# Swapping residues on a nanobody against a fibronectin type III domain-containing protein

The surface this nanobody covers is largely helical, with exposed hydrophobic side chains lying among arginines and acidic residues. It belongs to a fibronectin type III domain-containing protein from Cryomorphaceae bacterium 1068.

Target sequence: MATIKAGVARLNPRSLVLFTRSLINRMTGNPNFADPQPALADIQTKLDEFETLAVAALDGTKRDRYVRDEAAKELKDMLRILANYVAMTAAGDGDVILSSGFDIRSEAEPVPPVSVPSAVVAERSSHGGVIDLDWEVVPNAVSYQVMMTTNDPSQVDAVWTSVAVTSKSKAEINNLMPGQYYWFRVKAVGRSSSSGFSDPAMIMAA

Starting nanobody: QVQLQESGGGLVQPGGSLRLSCAASGTDISEDPMGWYRQAPGKERELVASITSGDNTKYAESVEGRFTISRDNVKNTLYLQMNSLKPEDTAMYYCRDLWLGSWGQGTQVTVSS

The two are predicted to dock like this:
């Protein structure tokens, strides 16, 4: 008896787009699924909206990223409802589940993969040349890698260097030049996998 | 390794047209949103057009109605059709994979009488 694996919570924007597109392609015209809920057309509409907002958020403001994240949440919720429809329709038949584009739960998966860190915030410390970074804890992460650049990644290919590795969901970055702009991004490192990097957080050191 | 190579730039008179191409390798441009940026002398690069994997397009106000972004997924090539060119369109033009952050080397467009 096969059990569906929704697995959408940890998807970054690119992976969410690719996964959703695969589901729509595999379920369109599939005789196993006569009446998907939500309708595939509604999922397509939300997917297009999400990708547009995700592109706007790449070099956007904190508000742009908030709007993207809300759209991602809505899309993920729709995909969870779709997973429930697929599970009920398949009634434990793993071949039917796999035909949807959803995966089936493996018999033993001892360590779940880690997700991309979210809500990365940079703030000036009370000490000159110091930036405090904070982000939401990633479940099952054993460490985080913080990368830094002085080149605006929206303008040129940025050269990213590692400036911190920490087991905490925060980091203090020292010895920065006051008046200089810095971009930071963070990835989570798990036992068997690493995430992609977060959206960059930009700040001018003081 | 992602590589993006622009071509199709050149010298053109005001009111003329050019079509820029960006040949991609190491990535499937049908999967990622793509963009064209330009950089005029002494200015920062600015986004002029973007296209999502679902073919939703967006344009800078200064080029809307004159420029058209498109792609050929079989050739793995991004295009920018530029019509009614103006001197202020003079810039180095770059293509970019917006998810991966990769840039091309650029192609020069010069609009001059």

Numbering runs sequentially along each chain, with no antibody scheme. In the starting model, the binder's CDR1 forms salt bridges with target R14, CDR2 hydrogen-bonds to target R21 and E51, and CDR3 lies against target P13, R14, A54 and L58. The framework also reaches target residues 154 to 157. All structures and binding effects here are computed, and only experiments could confirm them. Each mutant is built on the running best, initially the starting design.

## S53K

The S53K mutant seems, by prediction, to bind far less strongly than the running best. In CDR2, S53 hydrogen-bonds to target R21 and E51 through its side chain and to E51 through its backbone. With lysine, the binder cannot be placed reliably. A positive charge might suit E51, but lysine is probably too long here and may be repelled by R21.

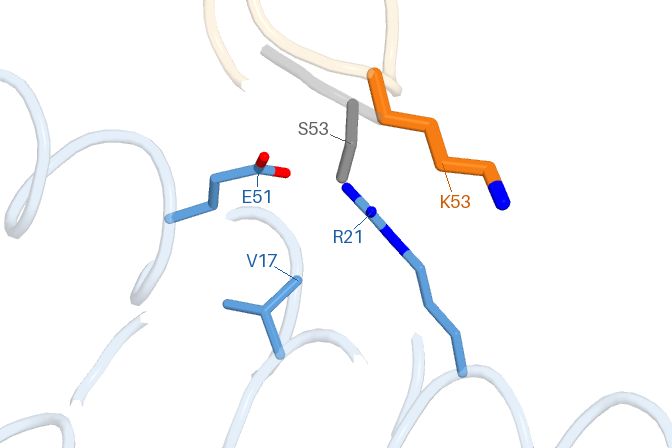
The S53K swap near target V17, R21 and E51, with the old side chain gray, the new one orange and target residues blue. The close-ups each come from a single predicted structure, whose polar contacts are dashed; a bond that most other predictions lack is treated as absent in the text.

## S30A+S53G

In summary, S30A+S53G is a predicted neutral change, and it is not kept. CDR1 position 30 gives up a glancing contact with target R21. G53 loses the hydroxyl's hydrogen bonds but retains the backbone bond to target E51, suggesting that the hydroxyl is dispensable while the backbone can still approach.

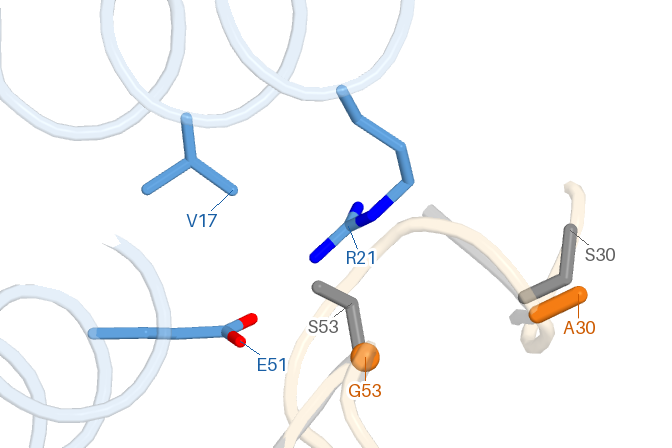
S30A+S53G, shown with target V17, R21 and E51.

## S53N

The S53N mutant is classed as sharply lowering predicted affinity. Asparagine could in principle replace serine's hydrogen bonds to target R21 and E51, yet no dependable pose emerges. Taken with lysine and glycine, this suggests that side-chain reach matters more here than polarity.

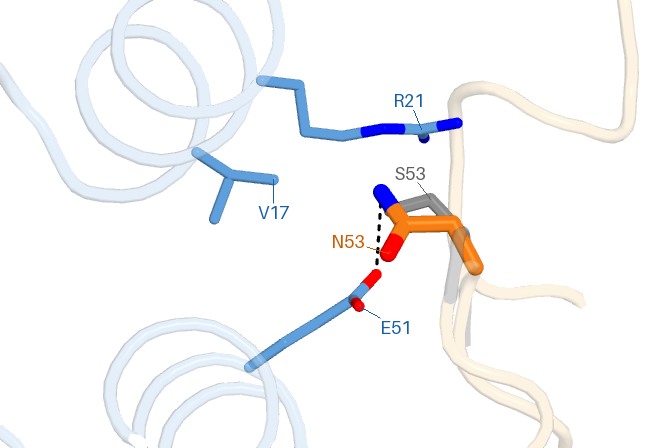
S53N beside target V17, R21 and E51.

## W99I+L100K

The binder bearing W99I+L100K is expected to engage the target far less tightly than the running best does. In CDR3, W99 rests against target P13, R14, A54 and L58, while L100 only grazes R14. The mutant's placement is uncertain. Losing the broad indole is a likely cost, as is bringing lysine near an arginine, but the pair does not separate them.

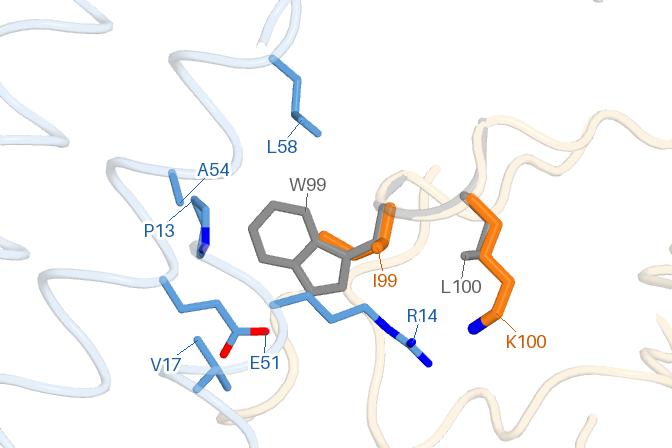
W99I+L100K laid onto the earlier design's pose, with target P13, R14, V17, E51, A54 and L58.

## S50G

Predicted engagement of the target falls steeply with S50G. S50, in CDR2, makes only marginal contact with target V55, which hardly explains why the mutant has no well-defined pose. Glycine may loosen the strand leading into the loop.

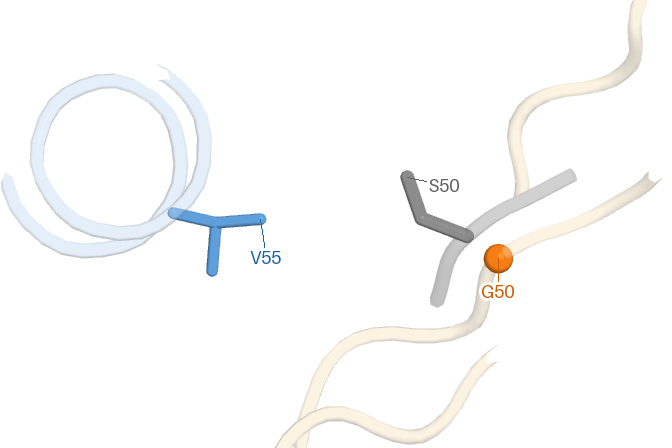
S50G next to target V55.

## W99P

It seems from the modelling that W99P binds much less strongly than the running best. Proline removes the ring system that covers target P13, R14, A54 and L58, and no convincing pose remains. It also restricts the CDR3 backbone, though lost aromatic packing is the simplest explanation covering both mutants at this position.

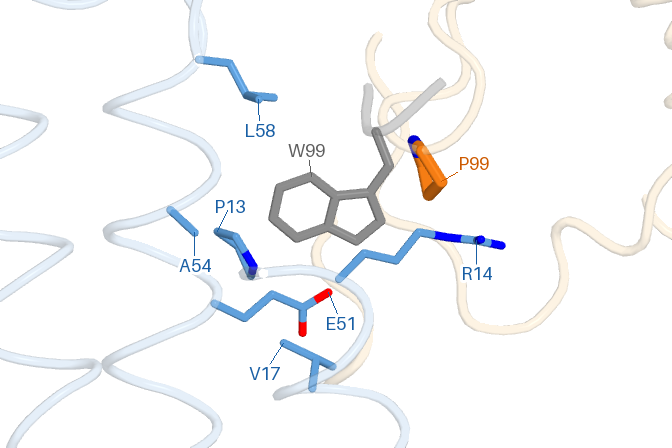
W99P laid onto the earlier design's pose, with target P13, R14, V17, E51, A54 and L58.

## G101M

The computed verdict on G101M is a neutral change. The CDR3 glycine brushes target D157, and methionine finds no lasting partner. Its added hydrophobic surface apparently goes unused, and the swap is dropped.

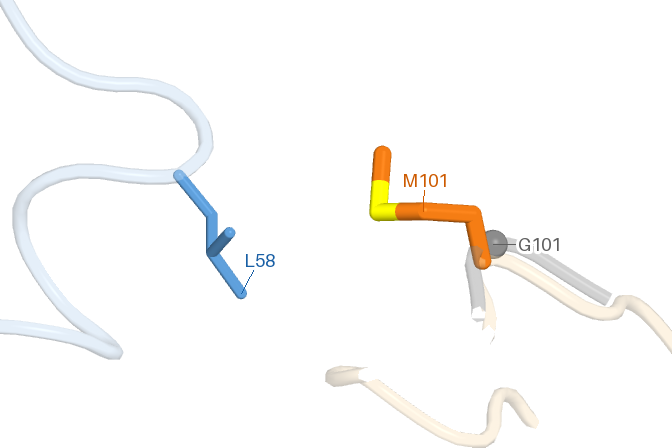
G101M, shown with target L58.

## N56T

N56T counts as affinity-preserving in the prediction. N56, in CDR2, lightly touches target D48 and T52, and threonine keeps only the touch on T52. The salt bridge from binder R96 to target D59 also disappears, so it may contribute little. The starting design remains the running best.

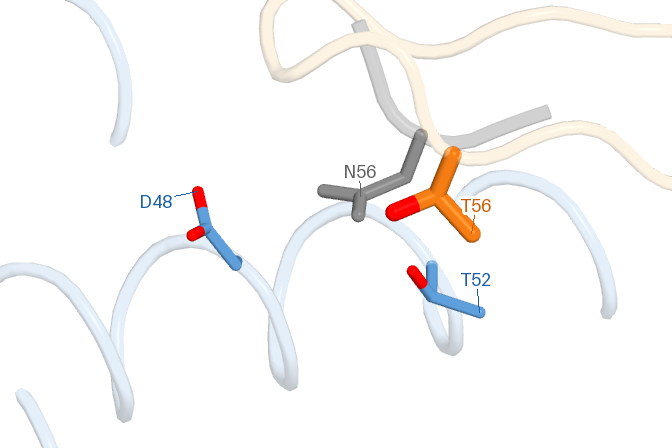
N56T near target D48 and T52.

## L98P

The binder bearing L98P is predicted to engage the target more tightly than the running best, and takes its place. In CDR3, L98 leans on target L58, whereas proline sits against target A54 and V55 in a shifted pose. Binder E31 gains packing and a salt bridge with target R21, binder P33 now meets target E51, and binder R96 loses its bridge to target D59.

The compact ring plausibly fits these small hydrophobic residues and stiffens the loop. Because the pose moves, some of the benefit may arise away from the proline itself.

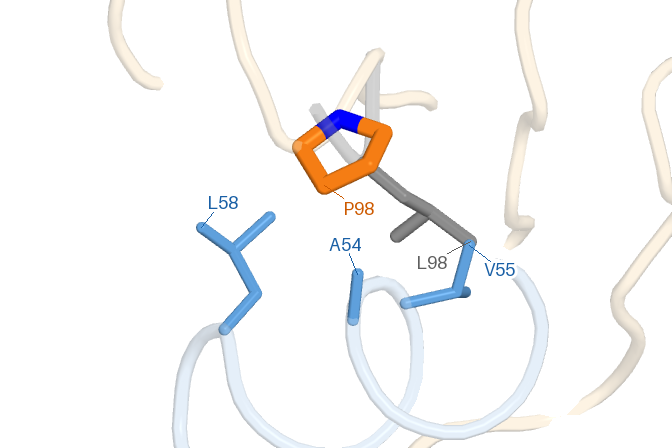
L98P with the old binder laid onto the new pose, showing target A54, V55 and L58.

## P33I+L100M

Modelled engagement wanes greatly with P33I+L100M. In CDR1, I33 preserves proline's packing against target E51 and V55 and adds a backbone hydrogen bond to E51. In CDR3, M100 skims target R14, where leucine has no steady contact.

The losses lie nearby: binder E31 lets go of target L18 and its salt bridge to R21, and binder D32 stops packing against target R14. P33 may hold CDR1 in shape, although neither swap is tested alone.

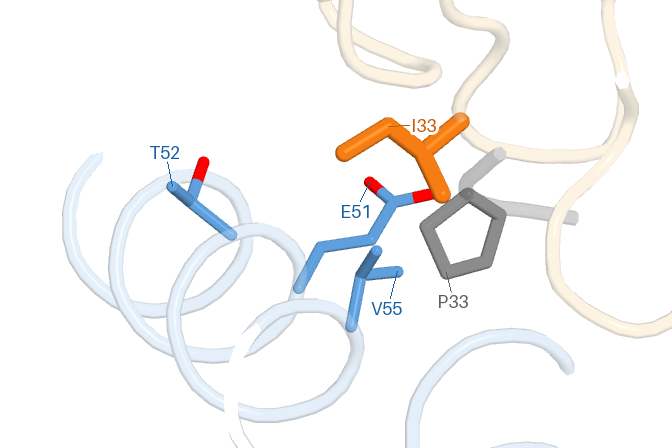
The P33I swap with target E51, T52 and V55.

## E31I

E31I appears in the model to bind about as strongly as the running best, and is not carried forward. The CDR1 glutamate lies against target L18 and R21 and forms a salt bridge with the latter. Isoleucine keeps the L18 contact and takes a backbone hydrogen bond to R21, so the charge seems optional.

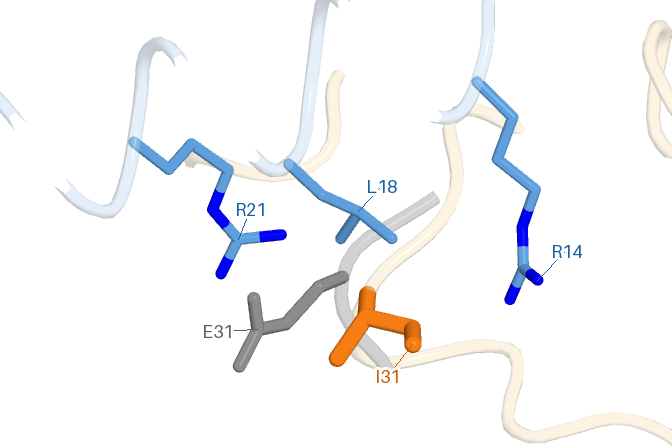
E31I among target R14, L18 and R21.

## S53T

S53T amounts to a predicted improvement, and joins L98P in the running best. Threonine keeps serine's side-chain and backbone hydrogen bonds to target E51 and its packing against R21. It gives up the hydrogen bonds to R21 and adds packing against E51. Meanwhile the backbone of binder S30 bonds to R21, and binder E31 leaves R21 for a salt bridge with target R14.

The extra methyl probably fills space close to the backbone without reaching as far as asparagine or lysine, though those belong to the design before the pose shift.

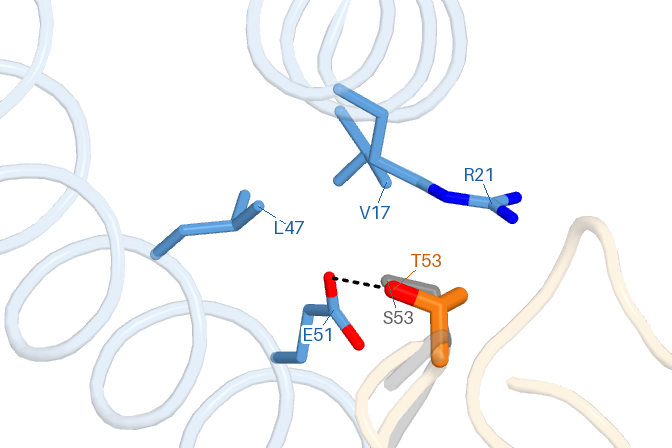
S53T with target V17, R21, L47 and E51.

## D32Q+N56K

The D32Q+N56K mutant is predicted to be affinity-enhancing, and both swaps enter the running best. In CDR1, aspartate's packing and salt bridge with target R14 dwindle to a faint touch by glutamine. In CDR2, K56 stays against target D48 without asparagine's hydrogen bond. Binder W99 exchanges contact with target F50 for V17.

These contacts do not readily explain the gain. Lysine near D48 may help electrostatically, but no salt bridge appears, and neither swap can be credited alone.

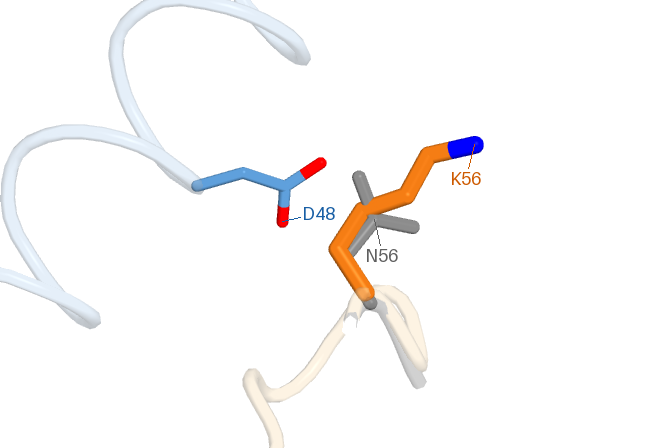
The N56K swap beside target D48.

## S50Y+P98D

With S50Y+P98D, the binder is expected to hold the target far less tightly than the running best does. Y50 in CDR2 still contacts target V55, as serine does in this pose, but D98 in CDR3 leaves target A54 and V55 for L58. Binder S30 and Y37 lose hydrogen bonds to target R21 and V55 respectively, and binder P33 parts from target E51.

New polar contacts, from binder Q32, T53 and R96 to target R14, R21 and D59 respectively, do not compensate. A carboxylate may suit the hydrophobic patch poorly, tyrosine may crowd it, or both.

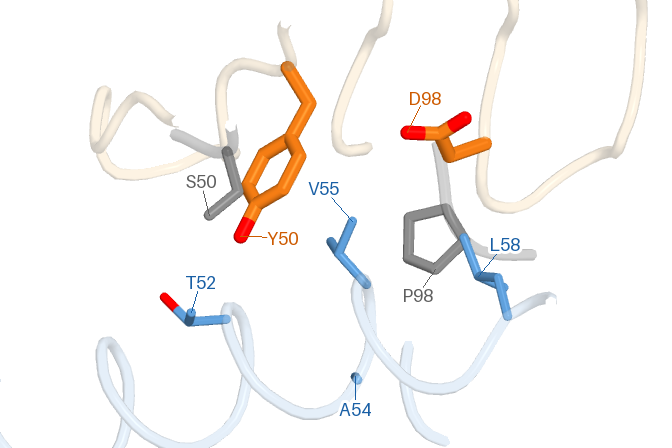
S50Y+P98D with target T52, A54, V55 and L58.

## Q32Y

Predicted engagement persists essentially unchanged with Q32Y. Where the CDR1 glutamine scarcely reaches target R14, tyrosine lies against it and forms a hydrogen bond, and binder W99 regains target F50. The added contacts bring no evident benefit, so Q32 stays.

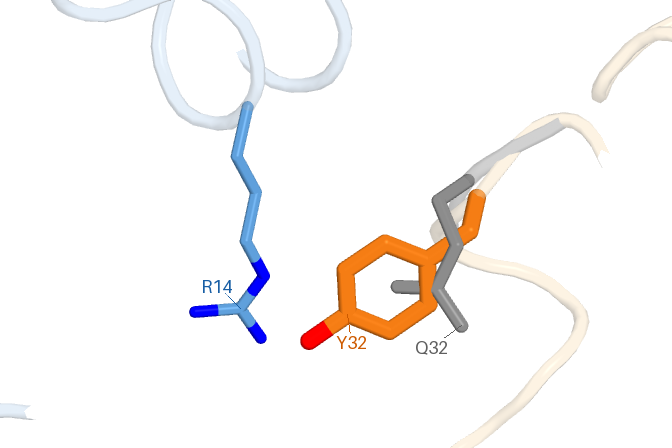
Q32Y with the old binder laid onto the new pose, showing target R14.

## D32Q+S53T+N56K+L98P

The overall best design carries these four swaps. It is predicted to bind far better than the start, with a confidently modelled interface. Its framework now meets target V55, A56, L58 and D59 instead of residues 154 to 157.

Final sequence: QVQLQESGGGLVQPGGSLRLSCAASGTDISEQPMGWYRQAPGKERELVASITTGDKTKYAESVEGRFTISRDNVKNTLYLQMNSLKPEDTAMYYCRDPWLGSWGQGTQVTVSS

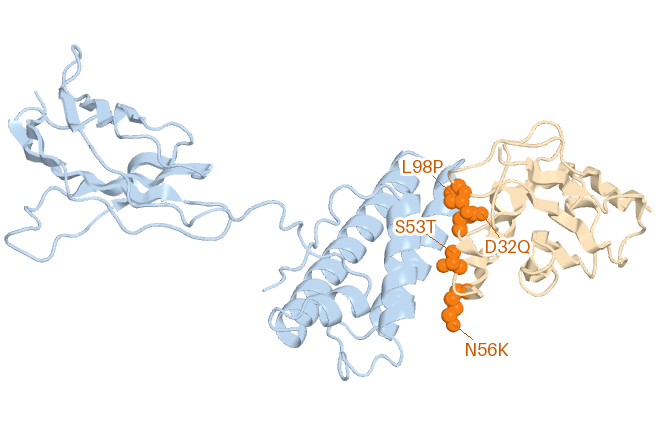
The whole final complex, with the target pale blue, the binder pale orange and the side chains of D32Q+S53T+N56K+L98P as orange spheres.

## What this target wants from a binder

The predictions favor close hydrophobic cover of the target's helices. Binder W99 supplies a broad aromatic face for target P13, R14, V17 and A54, and a compact proline at 98 suits target A54 and V55. Binder P33, Y37, L47 and W103 extend that cover around target V55 and L58. Beside target R21 and E51, position 53 does best with a short side chain, preferably threonine, and a backbone hydrogen bond to E51.

Binder Q32 and K56 are favored as a pair, while positions 30, 31, 32, 56 and 101 each tolerate some change. The predictions argue against longer side chains at 53, replacing W99 and putting glycine at 50, and against the pairs P33I+L100M and S50Y+P98D. Overall they appear to favor a snug fit over extra salt bridges.